# Side-chain recognition between a nanobody and a Brix domain protein

The surface covered by this nanobody is a largely hydrophobic stretch of β-strands, flanked by helices and loops and edged with charged side chains. It belongs to a probable Brix domain-containing ribosomal biogenesis protein from Methanosphaera.

Target sequence: MIFTISSNLIITTSRKPSQITRRFAQFLKHYFNATYINRGKTSFNKIKNQVPDESKLVIINETKGNPSSINVYDIGIDSENPLYSLYVNVSLPQEKCNINVDNGNIIVLSKTKSLNEITSRFISFKPEKKVKTNCIIIKDDDREDIIATVSFIDKKGIDTKYKVYIRGFNNN

Starting nanobody: QLQLVESGGGLVQAGGSMRLSCAASRNVGILLMGWHRQAPGKQRELVAKIANDKTGYADSVKGRFTISRDNTKNTVYLQMNSLKVEDTAVYYCAAAVMFILRDYWGQGTQVTVSS

A model of the two together, with the target as the first chain:
Amino acid sequence: MIFTISSNLIITTSRKPSQITRRFAQFLKHYFNATYINRGKTSFNKIKNQVPDESKLVIINETKGNPSSINVYDIGIDSENPLYSLYVNVSLPQEKCNINVDNGNIIVLSKTKSLNEITSRFISFKPEKKVKTNCIIIKDDDREDIIATVSFIDKKGIDTKYKVYIRGFNNN
Amino acid sequence: QLQLVESGGGLVQAGGSMRLSCAASRNVGILLMGWHRQAPGKQRELVAKIANDKTGYADSVKGRFTISRDNTKNTVYLQMNSLKVEDTAVYYCAAAVMFILRDYWGQGTQVTVSS
């Protein structure tokens, strides 16, 4: 029953999501300590009405059964347009494994020049920085259609093997 | 990583004004900044948010508080006018950074409104 949701970070999907999309959404839910809403056939407007007015709402859309965009809304600022969208491909590990997270202490380690127009003001190369907690690593990618590759490291320094390949970005 | 440094809190009489500031230690992919507050025994609540030219306010502060941003410094200000005892709280700065689904938070600054 989603009427009892009190979280300010909510993740859902397009309608009738594939298993790959559900697994990816569940990973993001766990990694970021979010609440997951099963989308089913529920419209976007109904989802918005069921979350707190101050919510950050993340919607993962599909193309041909694969995650293709991550759309992040801040409902308190603009409930109709995303704060930003990432156009993506994803890769999931073959085996399920325990992922140890440290909520709220996620470090971004950006090593990308190609994503500069999205994160231009904080991208730096800090080769001596060591991860002691959850870390998102963003690196350039040699593949023509990929702007950057995002890796997720758990609090024990273990690569989760979830990858996001960023193909594009749009912010409003 | 990103640090948020709050300033401007303190003691003020009811009906008075106070201005809070929050500066990001780096100009890093920040898409939205805002203020939340937590009074003793209560849940933390949104006060105001700003992204580009869009703002959002809690109903309890509309018309009394104004959020603004210095585009050159990644600094936001909260101008608090017509302060009430009910505005007494620790005020926290928050920032939403691209791809980080959880917000970054400052250490908080105490605002105390005396009658």

Numbering runs sequentially along each chain, without an antibody scheme. Initially, the nanobody's CDR3 loop lies across target residues including L9, F32, Y84 and V108, while CDR1 meets L83 and Y84 and CDR2 pairs lysines with D74 and D78.

All structures and mutation effects here come from computational prediction, not measurement. Each variant is built from and compared with the parent sequence, the best design up to that point.

1. The first variant combines L31V in CDR1, where leucine rests on target L83 and Y84, with A96S in CDR3, where alanine grazes target K56. It is predicted to bind better and becomes the parent sequence. Valine keeps the Y84 contact, serine hydrogen-bonds to K56, and binder M98 trades target T119 for N171. The hydrogen bond is a plausible contributor, but neither mutation is tested alone.

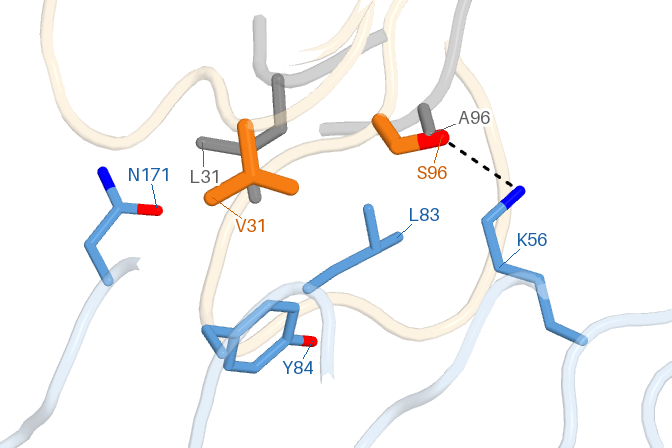
L31V and A96S near target K56, L83, Y84 and N171, with old side chains gray, new ones orange and target residues blue. Here and below, any dashes link polar atoms that lie close in one sampled model; a bond that most other predictions lack is treated as absent in the text.

2. G56I replaces a CDR2 glycine that scarcely reaches target I77. The mutation is expected to help and is carried forward. Isoleucine lies against target G76 and I77, probably burying loop surface that glycine leaves open. Elsewhere, binder R102 gains contact with target L9.

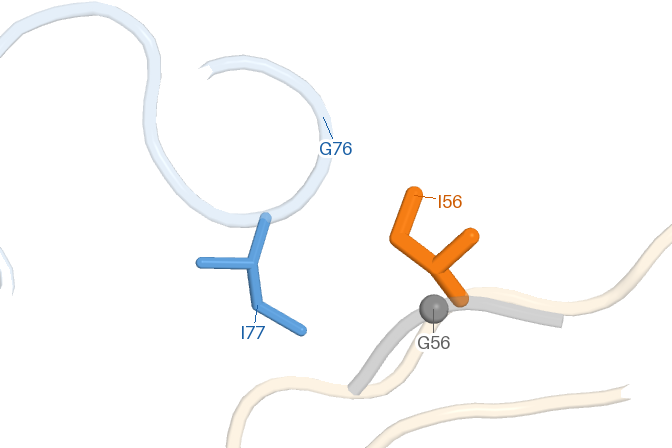
G56I beside target G76 and I77.

3. I56R changes that isoleucine on target G76 and I77, while I100F changes a CDR3 isoleucine on target V108. Predicted binding is about the same, so the parent sequence stays. Arginine retains G76 and forms a salt bridge with target D53, and phenylalanine still meets V108. Both mutations may be tolerated, or their effects may cancel.

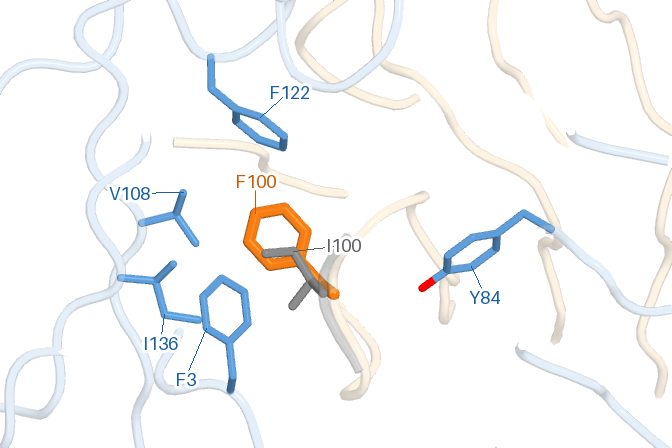
I100F among target F3, Y84, V108, F122 and I136.

4. G29D puts a carboxylate on a CDR1 residue with no consistent target contact. It is expected to make little difference and is not kept. Aspartate lies against target R121, while binder M98 loses target N171. The opposite charges form no salt bridge, which may limit the value of their meeting.

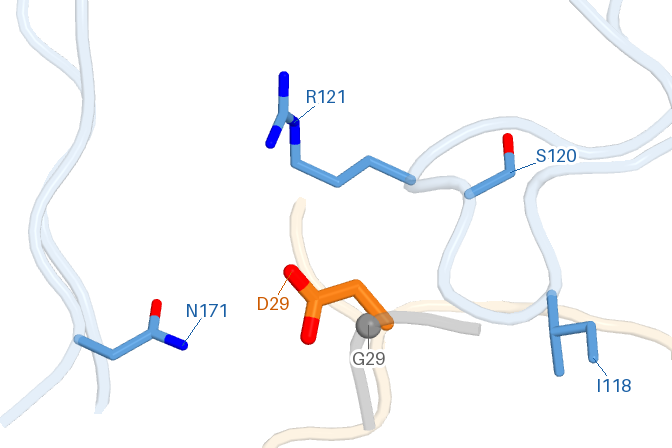
G29D near target I118, S120, R121 and N171.

5. F99L alters a CDR3 residue whose backbone hydrogen-bonds to target Y84 and whose ring contacts L86 and I166. This variant is predicted to bind better and takes over as the parent sequence. Leucine preserves those interactions and adds target I138 and V150. A smaller, branched side chain seems to nest among these aliphatic strand residues more easily than a flat ring.

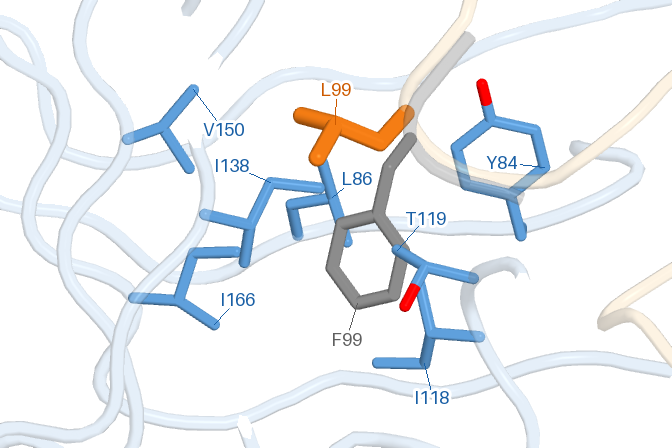
F99L among target Y84, L86, I138, V150 and I166.

6. V97W enlarges a CDR3 valine that brushes target Y84 and I118. The change is expected to hurt, and valine stays. Tryptophan only skims Y84, although binder I56 gains contact with target I77 and binder L101 gains a backbone hydrogen bond to target K56. The indole may be hard to accommodate while offering little packing in return.

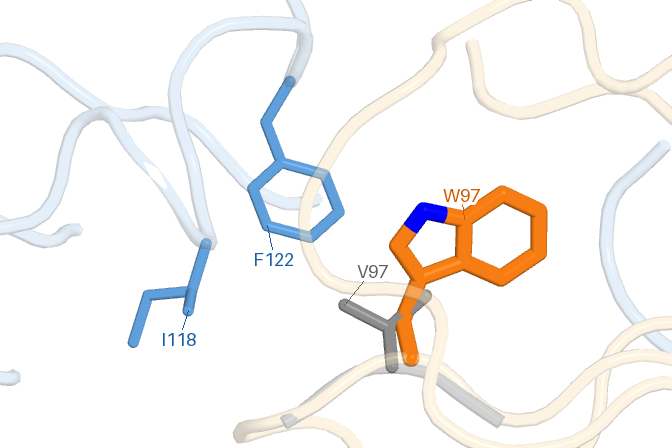
V97W beside target I118 and F122.

7. G29I returns to the CDR1 glycine, which now shares a backbone-to-backbone hydrogen bond with target E117. Predicted binding is essentially unchanged, and glycine remains. Isoleucine instead leans on target E117 and I118, and the backbone of binder L101 bonds to target K56. The new contacts may simply offset the lost bond.

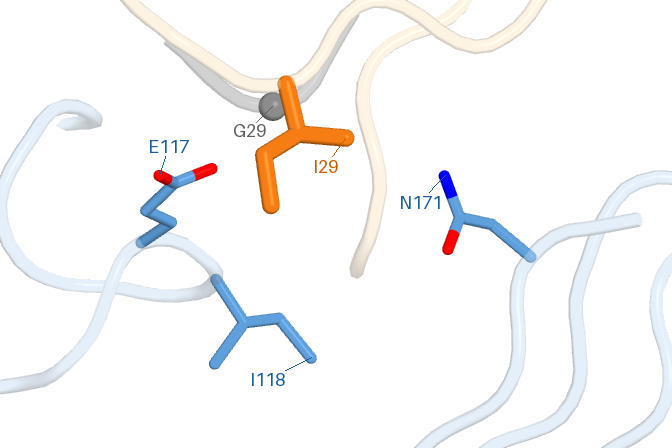
G29I near target E117, I118 and N171.

8. R102E reverses the charge of a CDR3 arginine that lies along target L9 and F32 and hydrogen-bonds to the backbone of F32 and N33. The variant is predicted to bind far worse and is dropped. Glutamate makes only glancing contact with target F32, N33, G104 and I106, and binder L99 loses target V150. A carboxylate cannot donate hydrogen bonds to backbone carbonyls, which probably explains part of the cost.

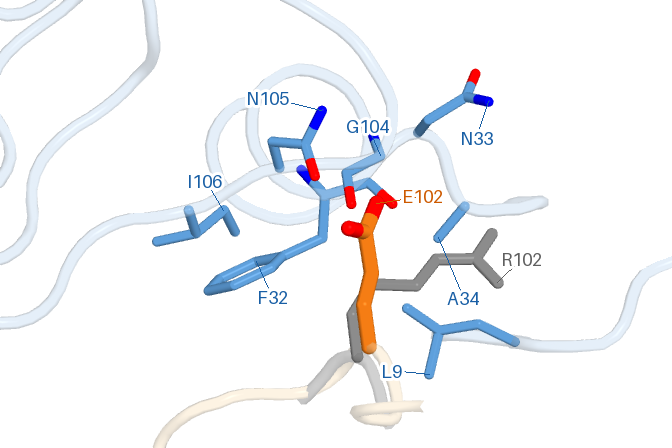
R102E near target L9, F32, N33, G104 and I106.

9. I100S swaps the isoleucine resting on target V108 for a small polar residue. It is expected to hurt and is set aside. Serine hardly reaches target F32, K56 or V108. Binder M98 loses target F169, though binder L101 gains a backbone bond to K56. Reduced hydrophobic burial is the likely cause.

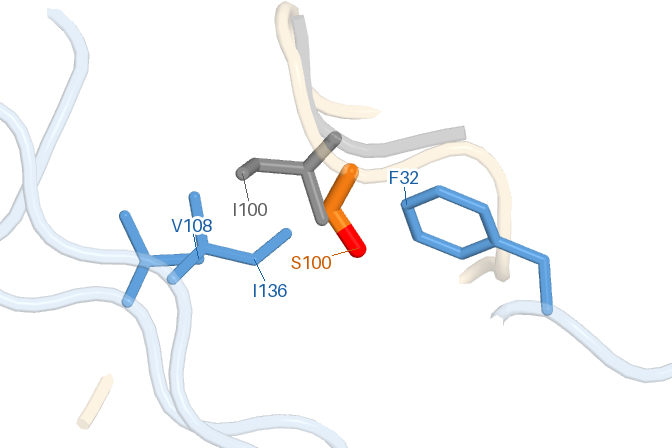
I100S with target F32, V108 and I136.

10. L101K introduces a charge where a CDR3 leucine sits among target L9, F32 and V58. Predicted binding is far worse, so leucine stays. Lysine keeps L9 and F32 and forms hydrogen bonds with target S7 and the F32 backbone, but loses V58. The nanobody shifts, and its L32 leaves target D74, I77 and L83. This nonpolar site probably accommodates a charge poorly.

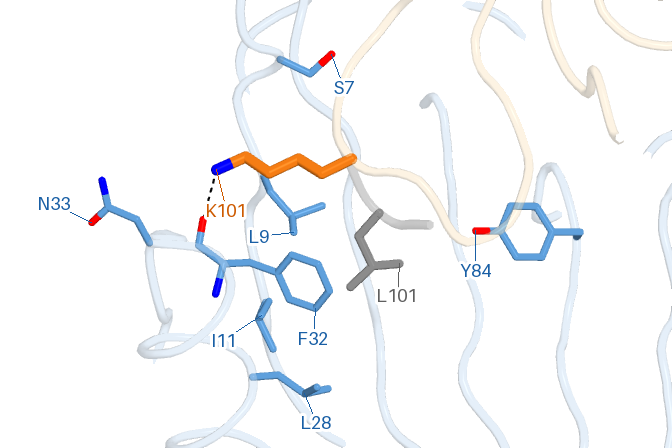
L101K among target S7, L9, I11, F32 and N33.

11. I100L moves a methyl branch within the side chain that meets target V108. The isomer is predicted to bind worse and is not retained. Leucine still contacts V108, but binder L99 loses target I138 and V150, and binder R102 exchanges target L9 for I106. The shape of residue 100 may therefore influence how its neighbors sit.

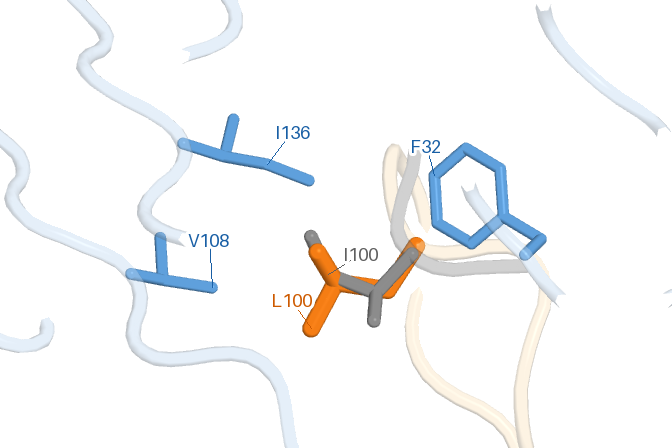
I100L with target F32, V108 and I136.

12. L101M offers an unbranched hydrophobic chain in place of the leucine on target L9, F32 and V58. The mutation is expected to hurt and is discarded. Methionine keeps L9 and F32 but misses V58, while binder L99 loses target V150 and binder R102 loses target L9. New contacts from binder V28 to target R121 and F122, and from binder D103 to target S7, apparently cannot make up for poorer central packing.

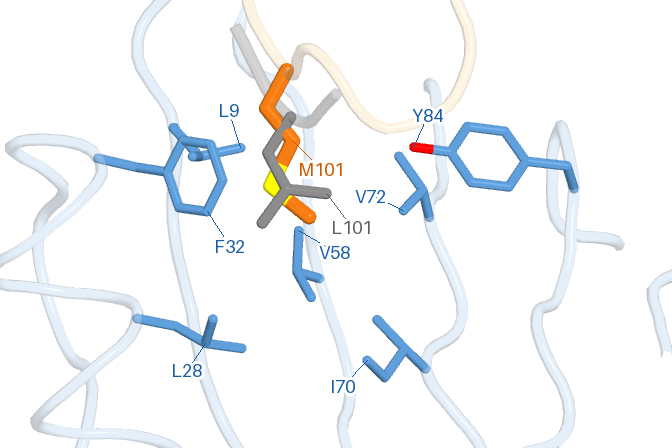
L101M among target L9, F32, V58, V72 and Y84.

13. R102Q and D103L neutralize two CDR3 residues, the arginine engaging target L9, F32 and N33 and the aspartate salt-bridged to target K56. Together they are expected to hurt greatly, and neither is kept. Glutamine retains packing and hydrogen bonding only with F32, leucine finds no stable partner, and the nanobody changes position. The lost interactions at either site could be responsible.

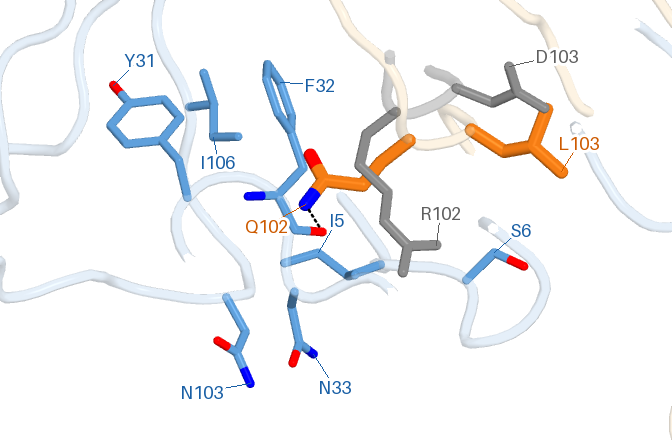
R102Q and D103L near target I5, S6, F32, N33 and I106.

14. D103G alone removes the side chain paired with target K56. This variant is predicted to bind far worse, leaving the parent sequence unchanged. The nanobody resettles, with the glycine backbone bonded to target S7, binder W105 against target S6 and binder I56 against target I77. The salt bridge likely helps position CDR3, although glycine's flexibility may add to the penalty.

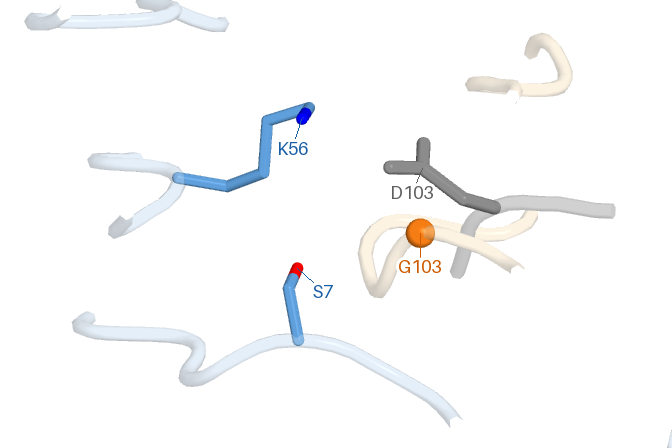
D103G beside target S7 and K56.

15. L101I replaces the leucine contacting target L9, F32 and V58 with its β-branched isomer. Far worse binding is predicted, and leucine is retained. Isoleucine touches the same residues, while binder R102 loses target L9. The contacts do not explain so large an effect, though branching next to the backbone may strain the loop.

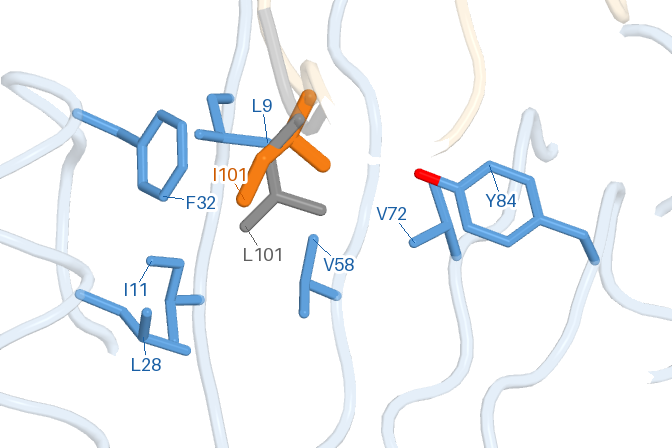
L101I among target L9, I11, F32, V58 and Y84.

16. V28Y places an aromatic ring in CDR1, where valine lightly touches target E117 and T119. It is expected to be roughly neutral and is not adopted. Tyrosine merely grazes target R121, I123 and F125, suggesting that neither side chain contributes much.

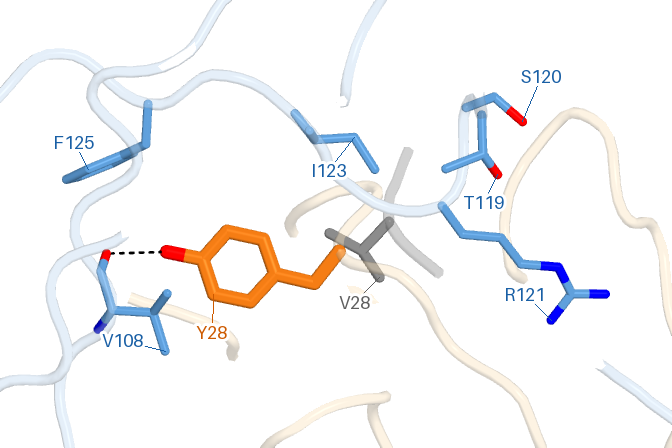
V28Y near target T119, R121, I123 and F125.

The best design overall is variant 5, which carries L31V, G56I, A96S and F99L. It is predicted to bind far better than the starting nanobody, and its interface is modelled with confidence.

Final nanobody: QLQLVESGGGLVQAGGSMRLSCAASRNVGIVLMGWHRQAPGKQRELVAKIANDKTIYADSVKGRFTISRDNTKNTVYLQMNSLKVEDTAVYYCAASVMLILRDYWGQGTQVTVSS

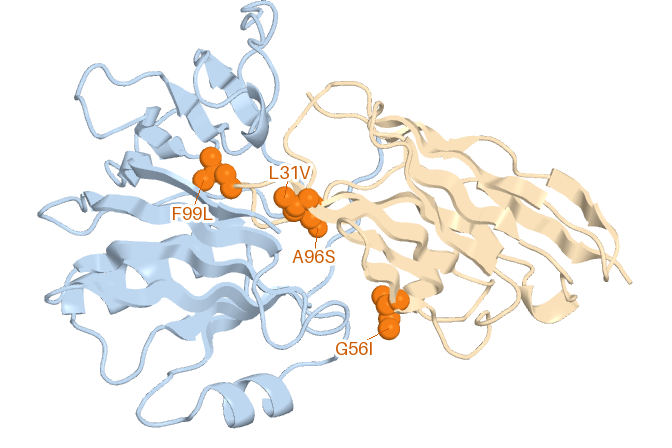
The whole final complex, with the target pale blue, the binder pale orange and side chains that differ from the start as orange spheres.

The predictions favor a closely fitted hydrophobic run in CDR3. Leucine at binder position 99 reaches target L86, I138, V150 and I166, isoleucine at 100 covers V108, and leucine at 101 fits against L9, F32 and V58. Polar partners complete the fit: arginine at 102 for the backbone of target F32 and N33, and aspartate at 103 for target K56. Serine at 96 also bonds to K56 and is favored jointly with valine at 31. In CDR2, position 56 appears to benefit from a side chain that reaches the target loop around G76.

The same predictions argue against removing the charged pair at 102 and 103, reversing the charge at 102, shrinking 100 to serine or 103 to glycine, and placing lysine at 101 or tryptophan at 97. The changes tried at 28 and 29 offer little. Hydrophobicity alone does not appear to satisfy this surface, since even leucine at 100, or methionine or isoleucine at 101, is expected to hurt.